The target is a putative acetyltransferase from Eubacteriales.

Target sequence: MGKGYGRALLQAVVDKLAGMGCRDILLWVLAENERAKRFYEKNGFAESGAYLDDNIGGKALKEVQYVRHVE

Starting antibody Fv, numbered sequentially along each chain: VH: QVQLVQSGGEVKKPGASVKVSCKASGYTLTYGFISWVRQAPGQGLEWMGWIDAFNGRTKYAQKVQGRVSMTIDTHTSTANMELRSLRSDDTAVYYCAKNVVKFSDDGKKAYHGVWGQGTTVTVSS VL: DVVMTQSPLSLPVTLGQPASISCRSSQSLLDSSGDTQLSWFQQRPGQSPRRLIYKVSNRDSGVPDRFSGSGSGTDFTLKISRVEAEDVGVYYCMQRSHSPPTFGGGTKVEIK

Backbone model:
């Protein structure tokens, strides 16, 4: 149910950025957030292979970089 | 047809510096890591570090920390690695590498690891 | 640093026969996100390395399906189902589940 709103909003952002001339759209996702990762993958994004690795309070925090290319 | 084209080989004396360039052809360096890996003669592969093309953040291998600098010139789509205070055991082939995501017309995504052709750096007295 | 140990160091093979290369890590490569960042590379004589496999079992674009990867935790395997003459070279595993990334020492595949 909630994916309908998220997809529409995401597409609007992508269209706006593409209209501004952006060809590679980037975002960061917490590595543990499988729901967000699946959502972006279904919406044309892929892992770039880059990541941010941090250790706060003895807990590893990792963010993975996602990219979508717009022609 | 993404290619990484590296600068030519160099012969250096101990104590000198070397700068190896890695130019992306067929696309612009806007995302992902550009990684640097070296291979001493007859030896295996050794990771030297990476730079994130988006924000310029770097991480260096401890063995070369303090002697290496990695940068990206987004205007020329060129990554550079400089190694200072060269020693004879820095003699190696130096490679740049990048993961490339290819987006196909049917929405499928493919991953391709692209490596430069290598740059031989020889450090001899 | 995570030590990656490959075996065998040298692997003479007969054309058309299967080959298997082992890679063992000193620590589990299962990261906190549930991913295992284990890759395999091929370096043909005189050439740059070429990625074959990423995330244990996914073939890189353009890699023939005779190459397959498997494993989990600390033990990983690259298999070539039917060795061809072009498969001669040195094969490396590499992990990037832990910082810094580290390579195995290599396995030389040659035709006997």
């Amino acid at each position: 149910m909630g994916k309908g709103y998220g997809r529409a909003l995401l597409q609007a952002v992508v269209d706006k950025l593409a209209g501004m001339g952006c060809r590679d759209i980037l975002l960061w996702v917490l590595a543990e957030n499988e729901r967000a990762k699946r959502f972006y993958e279904k919406n044309g994004f892929a892992e770039s292979g880059a990541y941010l690795d941090d250790n706060i309070g003895g807990k590893a925090l990792k963010e993975v970089q996602y990219v979508r290319h717009v022609e | 047809q993404v290619q990484l084209v590296q600068s030519g080989g160099e012969v250096k004396k101990p104590g000198a510096s070397v700068k190896v360039s890695c130019k992306a052809s067929g696309y612009t360096l806007t995302y992902g890591f550009i990684s640097w890996v070296r291979q001493a003669p007859g030896q295996g592969l050794e990771w030297m570090g990476w730079i994130d093309a988006f924000n310029g953040r770097t991480k260096y291998a401890q063995k070369v920390q303090g002697r290496v600098s990695m940068t990206i010139d987004t205007h020329t789509s060129t990554a550079n690695m400089e190694l200072r205070s060269l020693r004879s055991d820095d003699t190696a082939v130096y490679y740049c590498a990048k993961n490339v995501v290819k987006f196909s017309d049917d929405g499928k995504k493919a991953y391709h690891g692209v490596w430069g052709q290598g740059t031989t750096v020889t450090v001899s007295s | 640093d995570v030590v990656m140990t490959q075996s065998p160091l040298s692997l003479p093979v007969t054309l058309g026969q299967p080959a298997s290369i082992s890679c063992r890590s000193s620590q589990s490569l299962l990261d906190s996100s549930g991913d295992t960042q284990l890759s395999w590379f091929q370096q043909r004589p005189g050439q740059s390395p070429r990625r074959l496999i990423y995330k244990v079992s996914n073939r890189d674009s353009g890699v023939p399906d005779r190459f397959s990867g498997s494993g989990s935790g600390t033990d990983f395997t690259l298999k070539i189902s039917r060795v061809e003459a072009e498969d001669v070279g040195v094969y490396y595993c590499m992990q990037r589940s832990h910082s810094p990334p580290t390579f195995g020492g290599g396995t030389k595949v040659e035709i006997k």

All structures and binding effects described here were computed, not measured.

The first mutant combined heavy-chain F54R+R57V in CDR-H2, where F54 lay against target L26 and R57 against target L52. In simulations, it bound far less favorably than the starting design, which remained the current lead. No reliable pose emerged. Burying a charge beside L26 may have been costly, but the two edits were not separated.

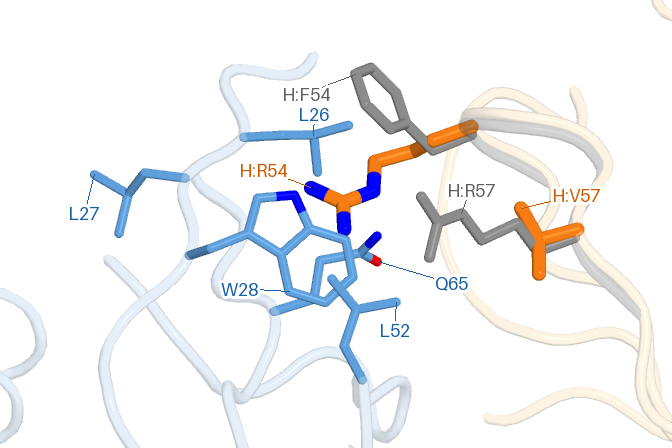
Heavy-chain F54R+R57V overlaid on the earlier pose near target L26 and L52, with old side chains gray, new ones orange and target residues blue. These views use one predicted model apiece and draw its polar contacts as dashes; the text counts only contacts that most of the models share.

Heavy-chain Y31R replaced a CDR-H1 ring that covered target strand residues D24, L26 and V67, along with S48. When binding was modelled, the edit hurt badly. The complex could not be placed with confidence. Although D24 offered an opposite charge, this partly hydrophobic patch probably suited a flat ring better than a flexible cation.

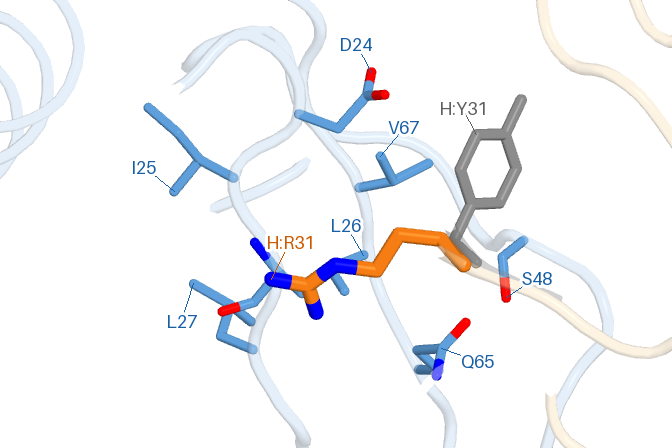
Heavy-chain Y31R overlaid on the earlier pose beside target D24, L26, S48 and V67.

Heavy-chain F54N+F103W changed the phenylalanine on target L26 and another, in CDR-H3, that rested on A46, V67, R68 and H69. Predicted binding strength was higher, and this mutant became the current lead. N54 still touched L26. W103 left A46, kept its other partners and hydrogen-bonded to the backbone of target G44. Tryptophan has a donor that phenylalanine lacks, a plausible advantage, though either edit could have contributed.

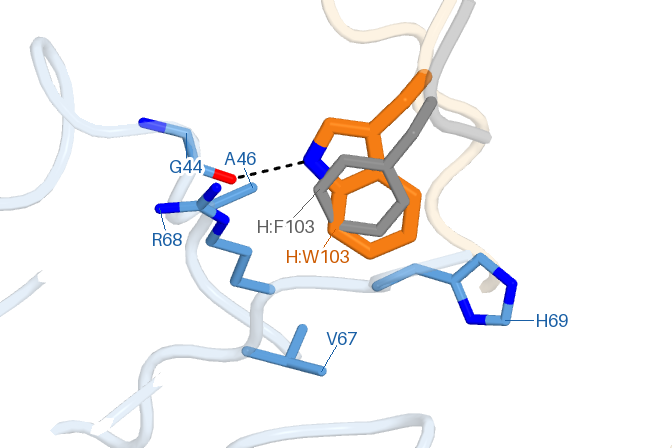
Heavy-chain F103W with target G44, A46, V67, R68 and H69.

Light-chain H98Y altered a CDR-L3 residue with no lasting target contact. The model indicated a stronger interface, and the edit was carried forward. Y98 leaned on target K59, while light-chain D31 lost its salt bridge to K62 and light-chain R96 its hydrogen bond to the G49 backbone. The longer aromatic side chain may have compensated by reaching the lysine's aliphatic stem.

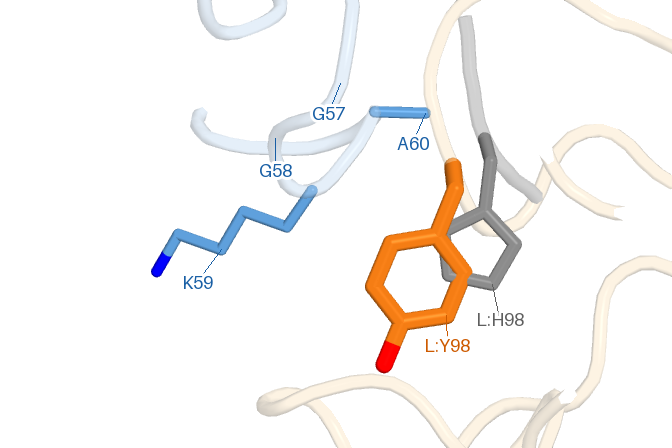
Light-chain H98Y beside target G57, G58, K59 and A60.

Light-chain S99K replaced the neighboring serine, whose backbone hydrogen-bonded to those of target G57 and G58. The mutant was predicted to hold the target less firmly and was set aside. K99 only grazed target D53, and both the backbone pairing and the Y98 contact with K59 disappeared. The light-chain D31 and R96 bonds returned, but apparently did not offset a close fit that needed a small residue.

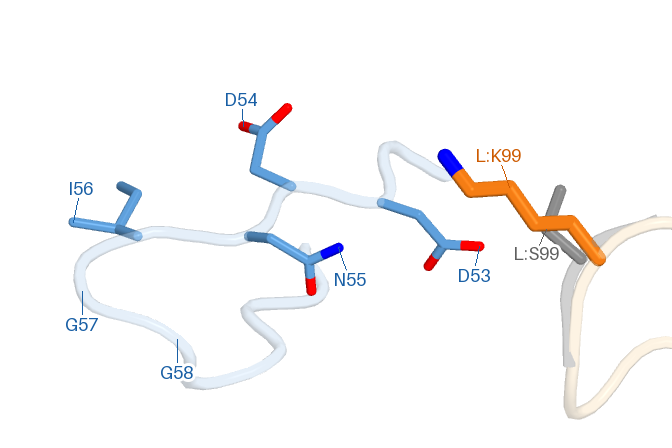
Light-chain S99K beside target D53, G57 and G58.

The next mutant joined heavy-chain V101Q, at a valine touching target A46, with light-chain S33N, at a serine against target A31 and E32. In simulations, it bound far less favorably than the current lead and gave no dependable pose. Both edits enlarged small residues, so crowding was possible, but the cause remained unresolved.

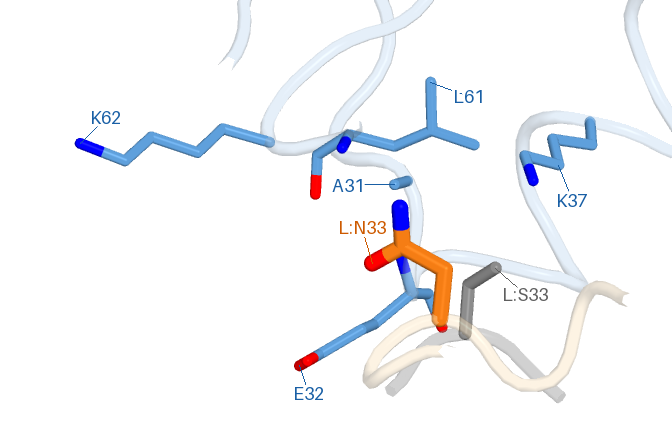
Light-chain S33N overlaid on the earlier pose near target A31 and E32.

Heavy-chain D52N neutralized a CDR-H2 aspartate that skimmed target W28, A50 and Q65. The edit hurt computed binding and was dropped. N52 remained loosely engaged. Among other shifts, heavy-chain R57 gained a salt bridge to target D54, while heavy-chain N99 lost its bond to the S48 backbone and light-chain Y98 left K59. Removing the charge alone seemed to offer little.

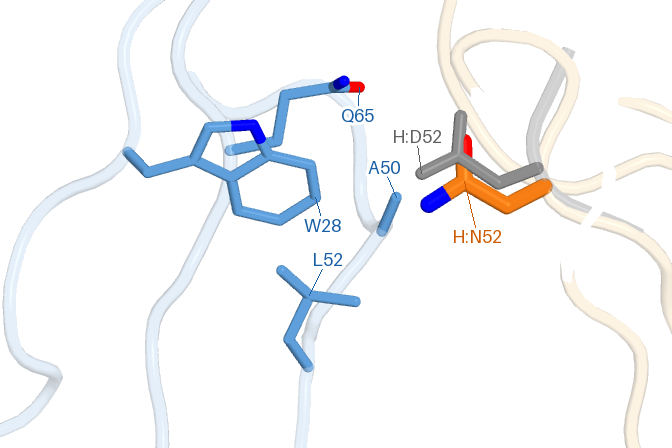
Heavy-chain D52N among target W28, A50, L52 and Q65.

Heavy-chain T30S+D52L came with light-chain Q37Y. T30 had hydrogen-bonded to target D24, D52 had made only glancing contacts, and Q37 had touched target L61. Binding strength was predicted to rise, making this the current lead. S30 preserved the D24 bond, the new leucine settled on target W28, and Y37 hydrogen-bonded to target E47. Heavy-chain W50 also reached target L52 and heavy-chain N54 bonded to Q65, while light-chain D31 regained K62 and Y98 left K59. Leucine plausibly suited the indole of W28, although the credit belonged to the combination.

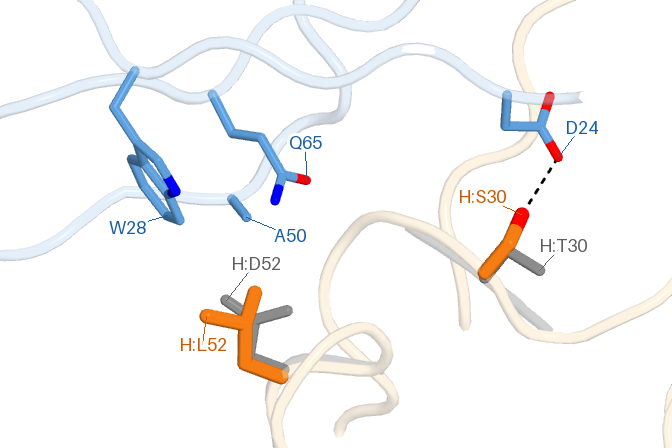
Heavy-chain T30S+D52L with target D24, W28, A50 and Q65.

Light-chain S32T+D35S edited CDR-L1, where S32 hydrogen-bonded to target E32 and D35 formed a salt bridge with K37 while lying near the like charges of E34 and E47. The modelled interface was about as strong as before, so the current lead stayed. T32 and S35 merely brushed E32 and K37, respectively. Relief from repulsion may have balanced the lost bonds.

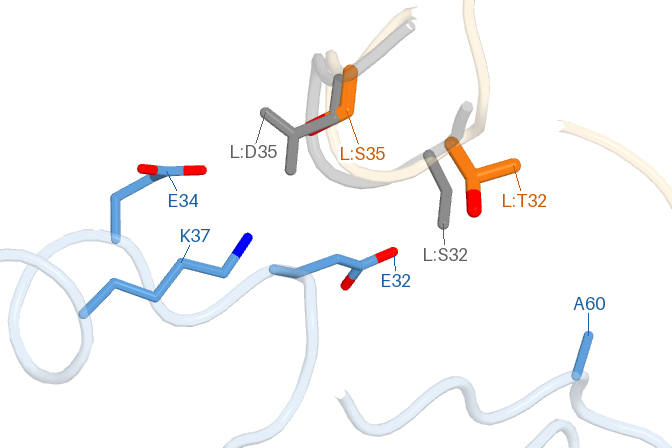
Light-chain S32T+D35S near target E32, E34 and K37.

Heavy-chain L52K was combined with light-chain S33N+Y37H, replacing the residues that met target W28, the A31/E32 loop and E47, respectively. The predicted hold on the target was much weaker, and none was kept. K52 traded W28 for a hydrogen bond to the target Y51 backbone, N33 touched A31 and A60, and H37 found no stable partner. Heavy-chain W50 and R57 both left target L52. Loss of this hydrophobic cluster was one likely cost.

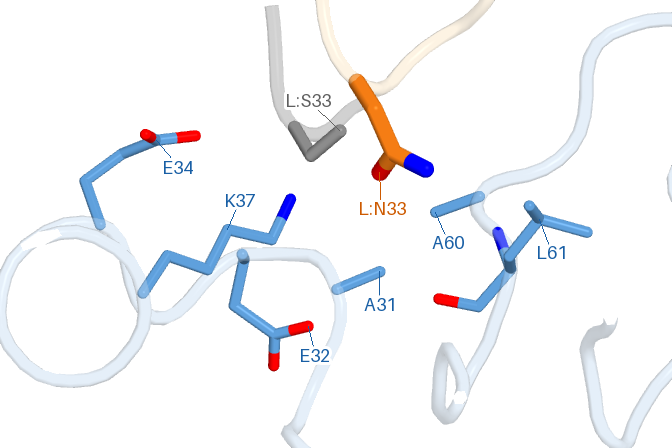
Light-chain S33N near target A31, E32 and A60.

Heavy-chain N99W, at a residue hydrogen-bonded to the target S48 backbone, was paired with light-chain S97K, at one scarcely reaching target K62. In simulations, the mutant bound about as favorably as the current lead and was not adopted. W99 lay across S48 and G49, K97 stayed peripheral, and light-chain D31 lost its salt bridge. Added surface contact perhaps offset the missing polar bonds.

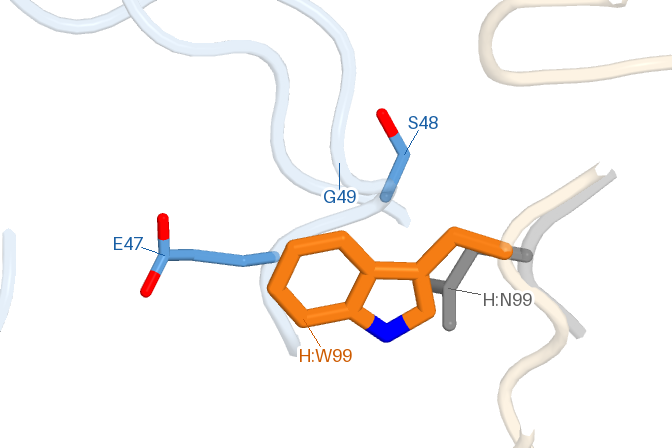
Heavy-chain N99W against target E47, S48 and G49.

Heavy-chain Y31W+F33D+V101I changed the ring over target D24, L26, S48 and V67, the ring on A50 and Y51, and a valine now only loosely near A46. Together the edits hurt predicted binding and were discarded. W31 kept the tyrosine's partners and I101 remained marginal, but D33 retained only A50. Exchanging an aromatic contact with Y51 for a charge seemed the likeliest liability, though it was not isolated.

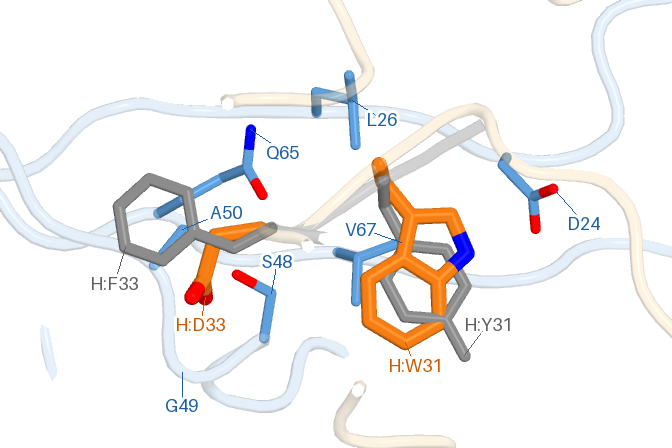
Heavy-chain Y31W+F33D with target D24, L26, S48, A50 and V67.

Heavy-chain S30T+L52D+W103F restored three starting residues at the contacts with target D24, W28 and the G44/V67 region. Computed binding strength was far lower, and the current lead stood. T30 kept the D24 bond, but D52 hardly reached W28, and F103 regained A46 at the expense of the G44 bond. The heavy-chain W50 contact with target L52 and the N54 bond to Q65 also vanished. This supported the earlier edits as a group without ranking them.

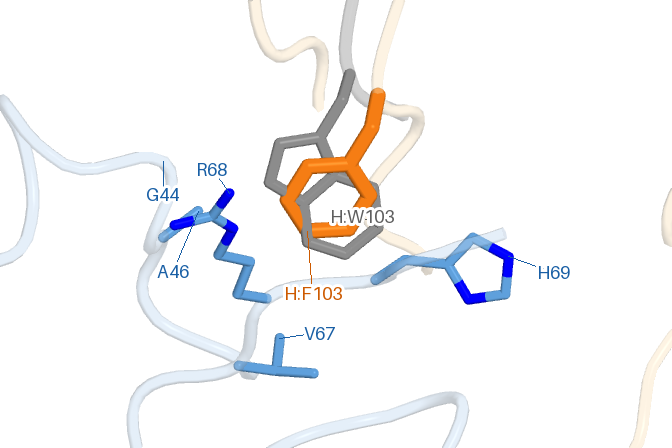
Heavy-chain W103F with target G44, A46, V67, R68 and H69.

Light-chain D35Y+P101F replaced the aspartate lying among target K37, E34 and E47, and a CDR-L3 proline at the fringe of target Y51. The model indicated a stronger interface, and this mutant became the current lead. Y35 nestled against A31, E47 and V64 and hydrogen-bonded to both K37 and E47, whereas F101 stayed marginal. Light-chain Y37 met Y51 and R96 bonded to the G49 and Y51 backbones, while S32 and S33 released E32. Tyrosine probably removed repulsion and added contacts that serine had not supplied, although an indirect effect of F101 remained possible.

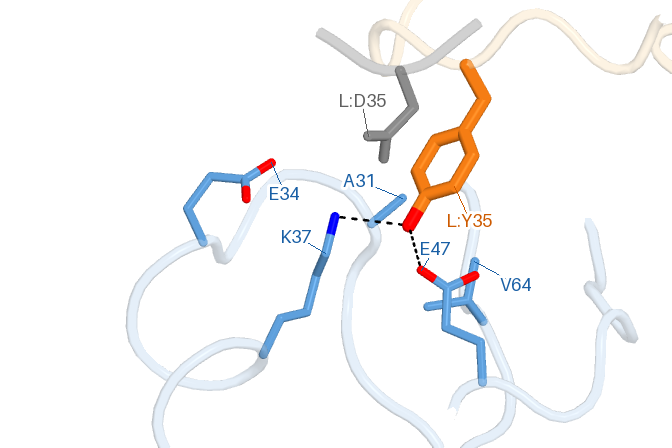
Light-chain D35Y among target A31, E34, K37, E47 and V64.

Heavy-chain Y111Q and light-chain Y37M replaced tyrosines resting on target A46 and Y51, respectively. The mutant was predicted to hold the target about as firmly and was not carried forward. Q111 hydrogen-bonded to the E47 backbone and M37 maintained the Y51 contact, suggesting that neither site strictly required a ring.

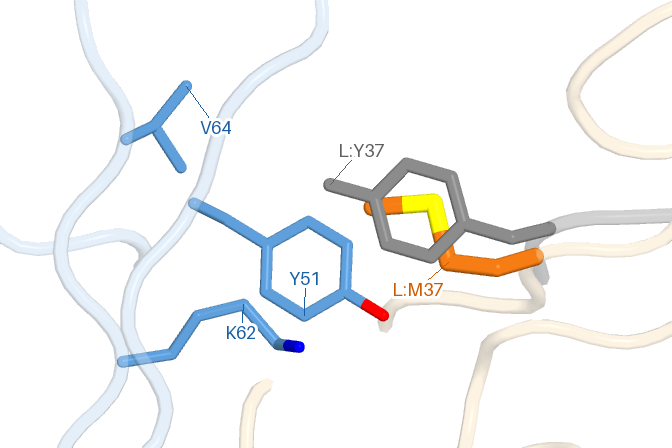
Light-chain Y37M near target Y51, K62 and V64.

The best design overall carried heavy-chain T30S+D52L+F54N+F103W and light-chain D35Y+Q37Y+H98Y+P101F. It was predicted to bind far better than the start, with moderate confidence in the modelled interface.

Its sequence was: VH: QVQLVQSGGEVKKPGASVKVSCKASGYTLSYGFISWVRQAPGQGLEWMGWILANNGRTKYAQKVQGRVSMTIDTHTSTANMELRSLRSDDTAVYYCAKNVVKWSDDGKKAYHGVWGQGTTVTVSS VL: DVVMTQSPLSLPVTLGQPASISCRSSQSLLDSSGYTYLSWFQQRPGQSPRRLIYKVSNRDSGVPDRFSGSGSGTDFTLKISRVEAEDVGVYYCMQRSYSPFTFGGGTKVEIK

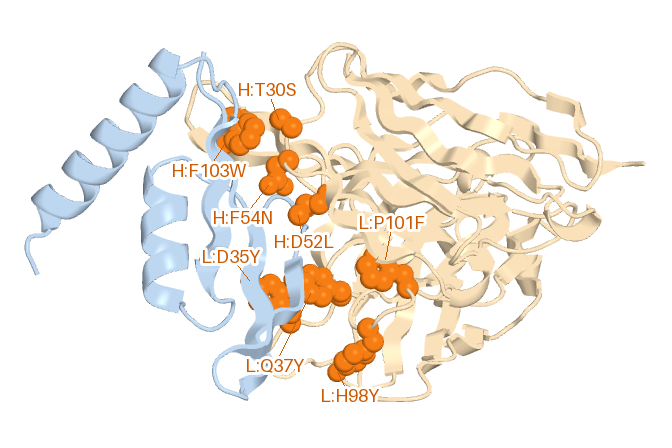
The whole final complex, with the target pale blue, the binder pale orange and side chains differing from the start as orange spheres.

Taken together, the predictions favored hydrophobic cover for the target's strands. On the heavy chain, that meant aromatics at 31 over target L26 and V67 and at 33 against A50 and Y51, leucine at 52 on W28, and tryptophan at 103 along V67 to H69, with a bond to the G44 backbone. A small hydroxyl side chain at heavy-chain 30 served target D24, asparagine at 54 served Q65, and lysine at 109 reached the E41 and F45 backbones.

On the light chain, the predictions favored tyrosine at 35 between the opposite charges of target K37 and E47, and a large uncharged residue at 37 beside Y51. Light-chain D31 and K55 supplied salt bridges to K62 and E47. Tyrosine at light-chain 98 helped when introduced, although its K59 contact did not persist.

The clearest predicted liabilities, each tested alone, were arginine at heavy-chain 31, asparagine in place of aspartate at heavy-chain 52, and lysine at light-chain 99. Combined mutants also cautioned, less conclusively, against charges at heavy-chain 33, 52 and 54, and against asparagine at light-chain 33.